# Side-chain replacements in a minibinder against a DUF1488 family protein

The target was a DUF1488 family protein from Allopusillimonas soli.

Target sequence: MGEFAKKTEAKFEDDCIRFSWDNADGRRDYEISGAALRQVFGARDNTGSELLEAFERGREQITRAVALSLNAPTDGVTELGTGDFGQEENSNGMAPP

Starting binder sequence: LNLKTIRKIIIYTIKIIIYTIQYMLLAPFRKNASPEMLARIEDLEGLIRRNSKRLIEEIKKLQ

Co-folded model of the target and the binder:
Amino acid sequence: MGEFAKKTEAKFEDDCIRFSWDNADGRRDYEISGAALRQVFGARDNTGSELLEAFERGREQITRAVALSLNAPTDGVTELGTGDFGQEENSNGMAPP
Amino acid sequence: LNLKTIRKIIIYTIKIIIYTIQYMLLAPFRKNASPEMLARIEDLEGLIRRNSKRLIEEIKKLQ
């Protein structure tokens, strides 16, 4: 298990990676869909090992996505999908929505 | 107190309703769907399943 996965207590659950993060307002629970890990971070399938390795590869974008979600009112689990990692500018110059 | 549990029940229920509506709008077009739409349909199926599991677990805390 990688350092980022250990730090965030990441685990495979229900075709996603579930993890926790210590925010200023307390510890919150997050998930990233298998589809997002395949499309954005290079997972080859929805096996736990592939999803966890993709989770490690995406550590910087995931950290940024967590930081951007701090203004969202949330109880329970914050759900991150493919749209939550499109912060980099595309080659055609369009910003994500 | 049960206030946090009740709030979670409300949130998960709303999410299930919203995701189910979105799923019902997209699922009939699966045969002709783009790769992006197929990924969204897959995401919605997982979201419905996971939020339903979470709702059931929170309801059990009240019993």

All structures, and all judgments of whether binding rose, fell or held steady, were computed rather than measured.

## Step 1: glutamate 36 to phenylalanine, leucine 44 to tyrosine

Replacing glutamate 36 with phenylalanine and leucine 44 with tyrosine gave a binder predicted to be far looser than the baseline, here the starting design. Neither original residue, both in the binder's second helix, had made steady contact with the target. The variant had no reliable pose, leaving the loss unexplained.

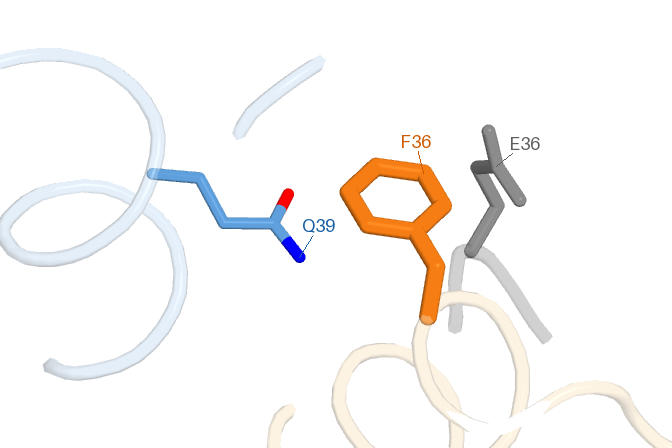
Binder glutamate 36 to phenylalanine near target Gln39, overlaid on the baseline pose, with the old side chain gray, the new one orange and target residues blue. These views use one predicted model apiece and draw its polar contacts as dashes; the discussion ignores those that don't recur across predictions.

## Step 2: alanine 39 to glycine

With alanine 39 changed to glycine, the binder's predicted hold was essentially unchanged. Both residues only grazed the target's helical Ala35 and Gln39, so the methyl group apparently contributed little. The baseline kept alanine.

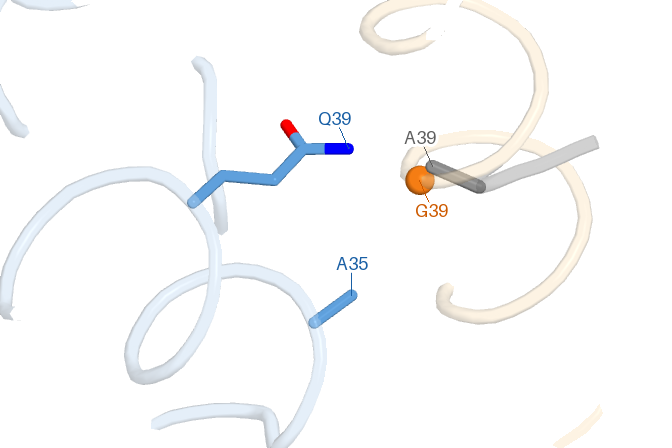
Binder alanine 39 to glycine, beside target Ala35 and Gln39.

## Step 3: leucine 47 to phenylalanine

The leucine 47 to phenylalanine variant lost much of the baseline's predicted strength. Leu47, in the second helix, had packed against Glu79 on a target strand. No trustworthy pose emerged to show why the ring fared badly in this sequence, and leucine stayed.

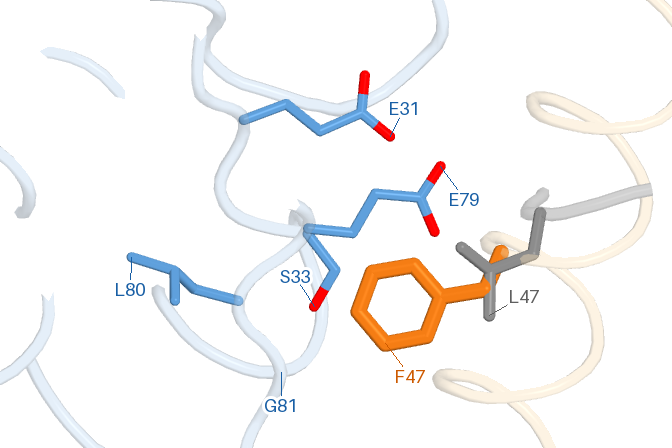
Binder leucine 47 to phenylalanine, with target Glu31, Glu79 and Leu80.

## Step 4: alanine 39 to glycine, arginine 49 to tyrosine

Alanine 39 to glycine together with arginine 49 to tyrosine improved predicted binding, and both entered the baseline. Binder Arg49 had addressed a target loop, forming a salt bridge with Asp15 and a hydrogen bond to the Asp14 backbone. Tyr49 packed against Asp14 instead.

Binder Gly39 now also brushed target Thr82. Binder Asp43 gained hydrogen bonds to that threonine's side chain and backbone, and the backbone of binder Pro35 bonded to target Gln39. Since glycine alone had been neutral, tyrosine probably drove the gain, perhaps by letting the helix settle differently.

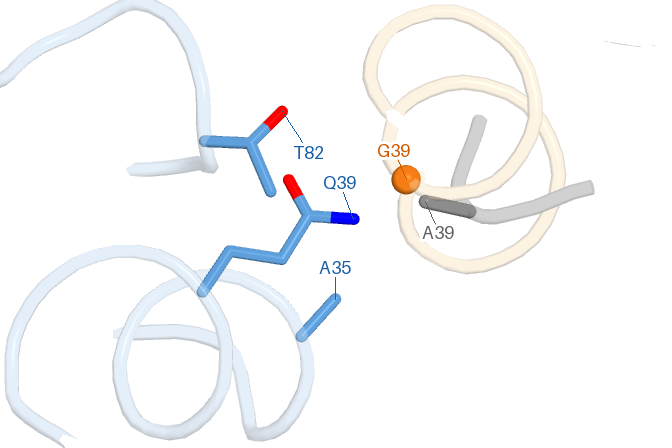
Binder alanine 39 to glycine, with target Ala35, Gln39 and Thr82.

## Step 5: leucine 47 to tryptophan

Leucine 47 to tryptophan was predicted to bind more tightly than the baseline and was adopted. The indole kept the packing on target Glu79, reached Gly81 and donated a hydrogen bond to Glu31. Binder Asp43 also came to rest on target Gly81, although binder Glu42 lost a hydrogen bond to target Asn46. A broad ring plausibly covered this surface better than leucine.

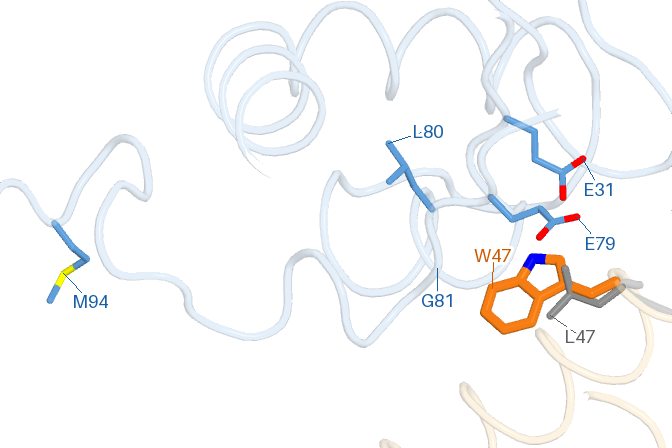
Binder leucine 47 to tryptophan, with target Glu31, Glu79 and Gly81.

## Step 6: tyrosine 19 to tryptophan, arginine 40 to glutamate

With tyrosine 19 changed to tryptophan and arginine 40 to glutamate, the modelled hold loosened sharply, and the pair was discarded. Tyr19, in the first helix, had packed on and hydrogen-bonded to target Glu79, while Arg40, in the second, had only skimmed target Thr82. Losing the hydroxyl or adding negative charge near an acidic target could have hurt, but the variant could not be placed reliably.

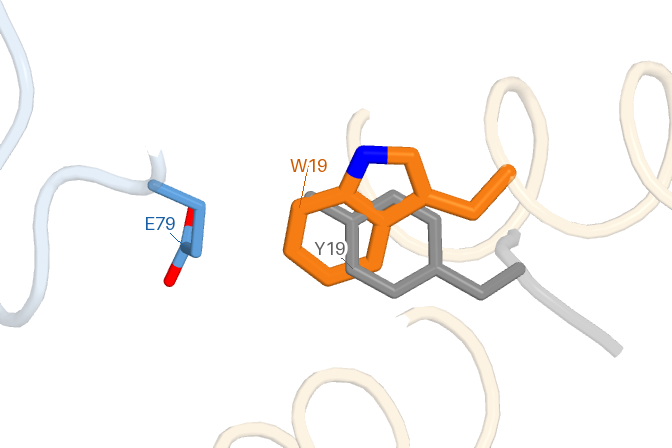
Binder tyrosine 19 to tryptophan, beside target Glu79.

## Step 7: tryptophan 47 to phenylalanine

The tryptophan 47 to phenylalanine variant gained predicted strength and became the baseline. Phe47 gave up the hydrogen bond to target Glu31 and packed on target Glu79 and Leu80, while binder Asp43 added packing on target Thr82. The indole's hydrogen bond was therefore dispensable.

The same residue had fared very poorly in step 3, before Gly39 and Tyr49 were present. Its value evidently depended on the surrounding sequence.

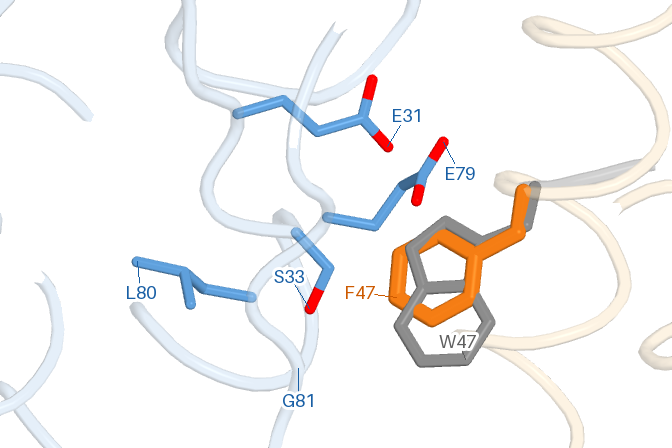
Binder tryptophan 47 to phenylalanine, with target Glu31, Glu79 and Leu80.

## Step 8: tyrosine 19 to tryptophan, glutamate 42 to aspartate

Combining tyrosine 19 to tryptophan with glutamate 42 to aspartate worsened predicted binding, so the baseline stood. Binder Trp19 still packed on target Glu79 but lacked tyrosine's hydrogen bond. Binder Asp42, though shorter, preserved glutamate's packing on target Ala35 and its salt bridge with Arg38. The missing hydrogen bond was a plausible cause, but neither replacement was tested alone.

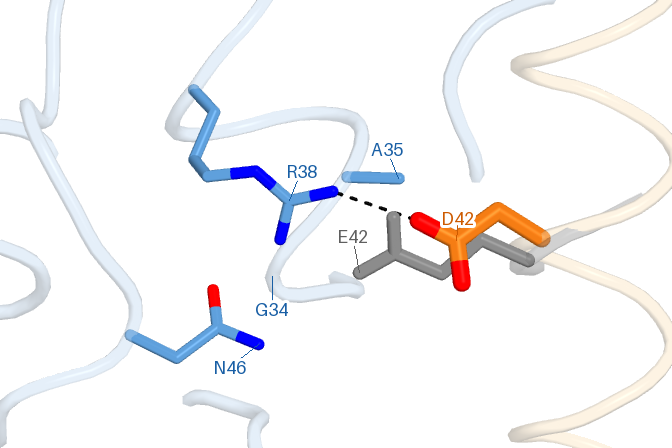
Binder glutamate 42 to aspartate, with target Ala35 and Arg38.

## Step 9: arginine 7 to alanine, arginine 40 to lysine

Arginine 7 to alanine with arginine 40 to lysine was computed to be far looser than the baseline and was dropped. Alanine could not replace the salt bridge from Arg7, in the first helix, to Asp75 in a target loop. Lysine conserved the charge at a position that scarcely met target Thr82. The loss of a polar partner for Asp75 was thus the likelier cause, though no dependable pose supported this.

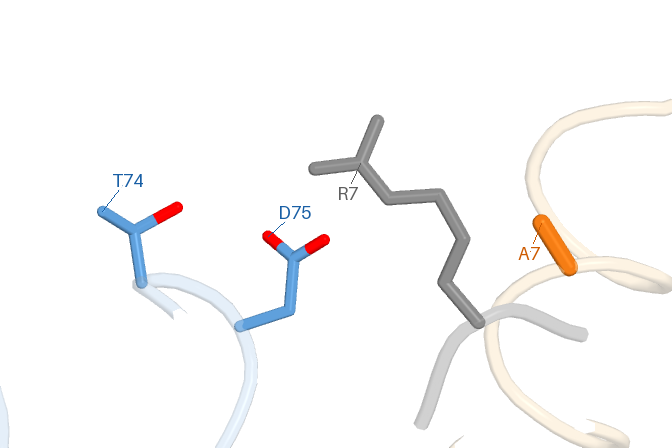
Binder arginine 7 to alanine, overlaid on the baseline pose near target Thr74 and Asp75.

## Step 10: phenylalanine 47 to valine

With phenylalanine 47 changed to valine, the predicted hold loosened, and phenylalanine was retained. Val47 still met target Glu79 but no longer reached Leu80, and binder Asp43 lost its packing on target Thr82. The short, branched side chain probably left the site underfilled.

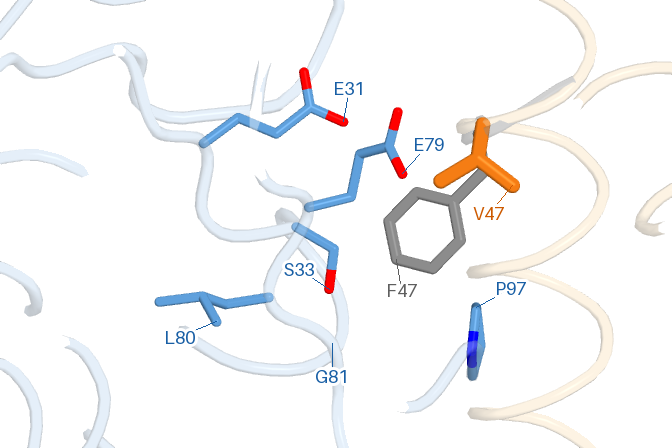
Binder phenylalanine 47 to valine, with target Glu79, Leu80 and Gly81.

## Step 11: proline 35 to methionine

The proline 35 to methionine variant fell far below the baseline in predicted strength and was set aside. The backbone bond to target Gln39 vanished, and Met35 found no lasting contact.

The distant first helix changed too. Binder Arg7, Tyr12 and Lys15 lost their links to target Asp75, Gly76 and Val77, respectively, while binder Lys8 engaged target Val77 and Glu79. Proline's rigidity, early in the second helix, may have helped position both helices.

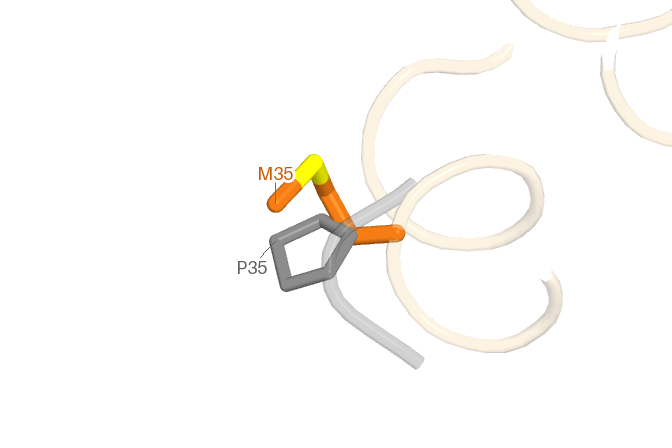
Binder proline 35 to methionine, with no target residue near enough to be drawn.

## Step 12: lysine 15 to tyrosine

Lysine 15 to tyrosine weakened predicted binding and was not kept. From the first helix, Lys15 had packed on target Glu79, formed a salt bridge with it and hydrogen-bonded to the target's Val77 backbone. Tyr15 merely rested on target Pro73, and binder Tyr12 lost its packing on target Gly76. A flexible, positive side chain appeared better suited to these oxygen atoms than a neutral ring.

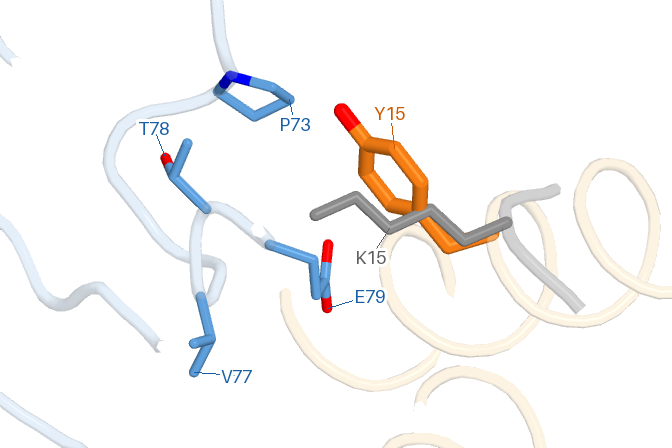
Binder lysine 15 to tyrosine, with target Pro73, Val77 and Glu79.

## Step 13: glycine 39 to phenylalanine

Glycine 39 to phenylalanine was indistinguishable from the baseline in predicted binding, so glycine remained. The ring packed on target Ala35, Gln39 and Thr82, which glycine had only brushed, but binder Pro35 lost its backbone bond to target Gln39. The gain and loss may have cancelled.

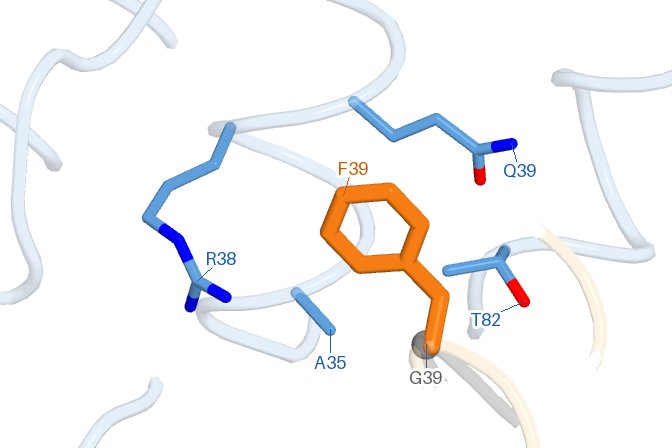
Binder glycine 39 to phenylalanine, with target Ala35, Gln39 and Thr82.

## Step 14: arginine 7 to asparagine, arginine 40 to glutamine

With arginine 7 changed to asparagine and arginine 40 to glutamine, the modelled hold tightened, and both were carried forward. Binder Asn7 exchanged the salt bridge with target Asp75 for a hydrogen bond, while binder Gln40 remained in only glancing contact with target Thr82. Asp75 apparently did not require a charged partner. The contacts did not explain the gain, and neither replacement could be credited alone.

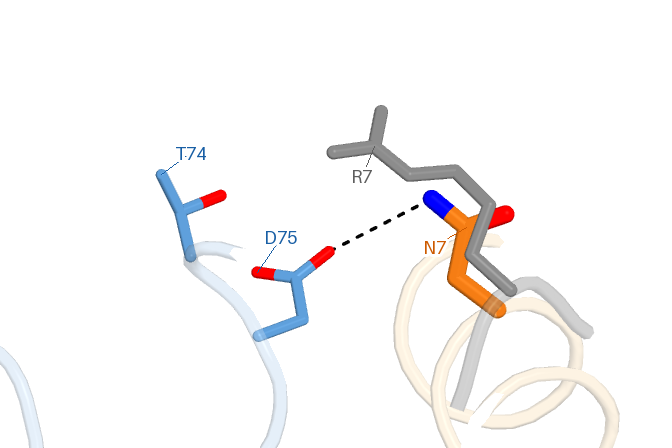
Binder arginine 7 to asparagine, beside target Thr74 and Asp75.

## Step 15: glutamate 42 to glutamine, arginine 50 to histidine

The variant carrying glutamate 42 to glutamine and arginine 50 to histidine lost a great deal of predicted strength and was rejected. Binder Glu42 had formed a salt bridge with target Arg38. Binder Arg50 had formed one with target Glu31, bonded to the Asp14 backbone and packed on Asp14, Cys16 and Glu31. Glutamine has no charge and histidine is short and mostly neutral, so both bridges were probably lost, though no credible pose was obtained.

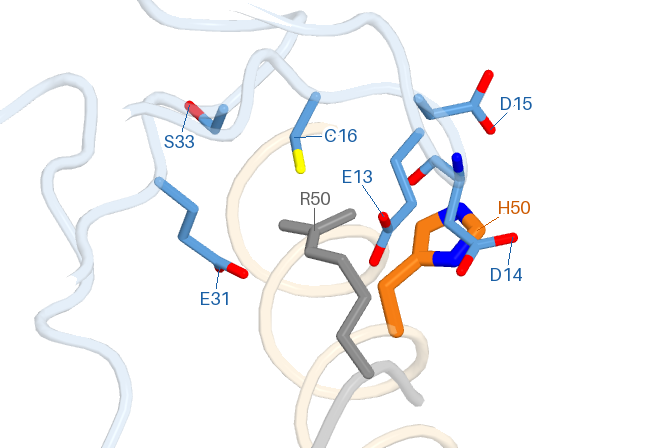
Binder arginine 50 to histidine, overlaid on the baseline pose with target Asp14, Cys16 and Glu31.

## Step 16: glutamate 36 to phenylalanine, phenylalanine 47 to leucine

Glutamate 36 to phenylalanine with phenylalanine 47 to leucine greatly worsened predicted binding, and the baseline stood. Binder Glu36 had lightly touched target Gln39 and Gln87, and Phe36 only skimmed Gln39, Thr82 and Gly83. In this baseline, binder Phe47 had packed on target Glu31 and Glu79, whereas Leu47 reached only Glu79. Binder Tyr49 also lost its packing on target Asp14, and binder Arg50 its bond to that residue's backbone. Either replacement could have unsettled the helix.

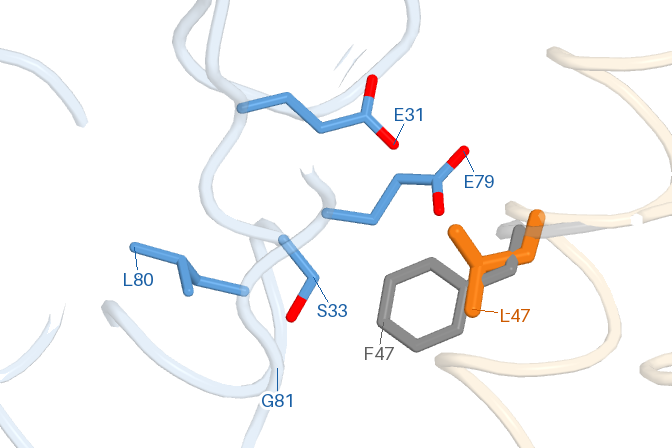
Binder phenylalanine 47 to leucine, with target Glu31, Glu79 and Leu80.

## The final design

The best design came from step 14 and differed from the start by Asn7, Gly39, Gln40, Phe47 and Tyr49. It was predicted to bind far better than the starting binder, with a confidently modelled interface.

Final sequence: LNLKTINKIIIYTIKIIIYTIQYMLLAPFRKNASPEMLGQIEDLEGFIYRNSKRLIEEIKKLQ

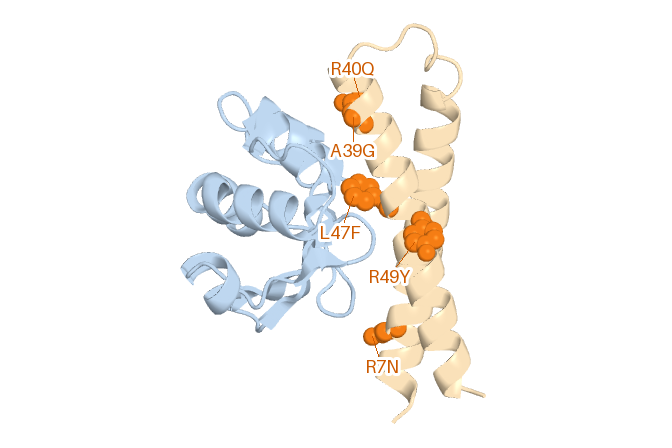
The final complex, with the target pale blue, the binder pale orange and side chains that differ from the start as orange spheres.

## What the target wants from a binder

The predictions favored surrounding target Glu79 with a positive charge at binder position 15 and hydrogen-bond donors at Tyr19 and Asn51. At binder position 47 they favored an aromatic ring, preferably phenylalanine, though only in designs that already had Gly39 and Tyr49.

The target's acidic patch at Asp14 and Glu31 was met by binder Arg50, Lys53 and Arg54, with tyrosine preferred to arginine at position 49. The favored design also placed an acid at position 42 opposite target Arg38, Asp43 against target Ser33 and Thr82, and a polar residue at position 7 beside target Asp75. Several of these contacts, including those of binder Asp43, Asn51, Lys53 and Arg54, were never tested by replacement.

Binder position 39 tolerated both small and large side chains. The predictions argued against methionine in place of Pro35, tyrosine at 15 and valine at 47. Phe36, Trp19, Ala7, and Gln42 with His50 also warranted caution, although each appeared only in paired replacements.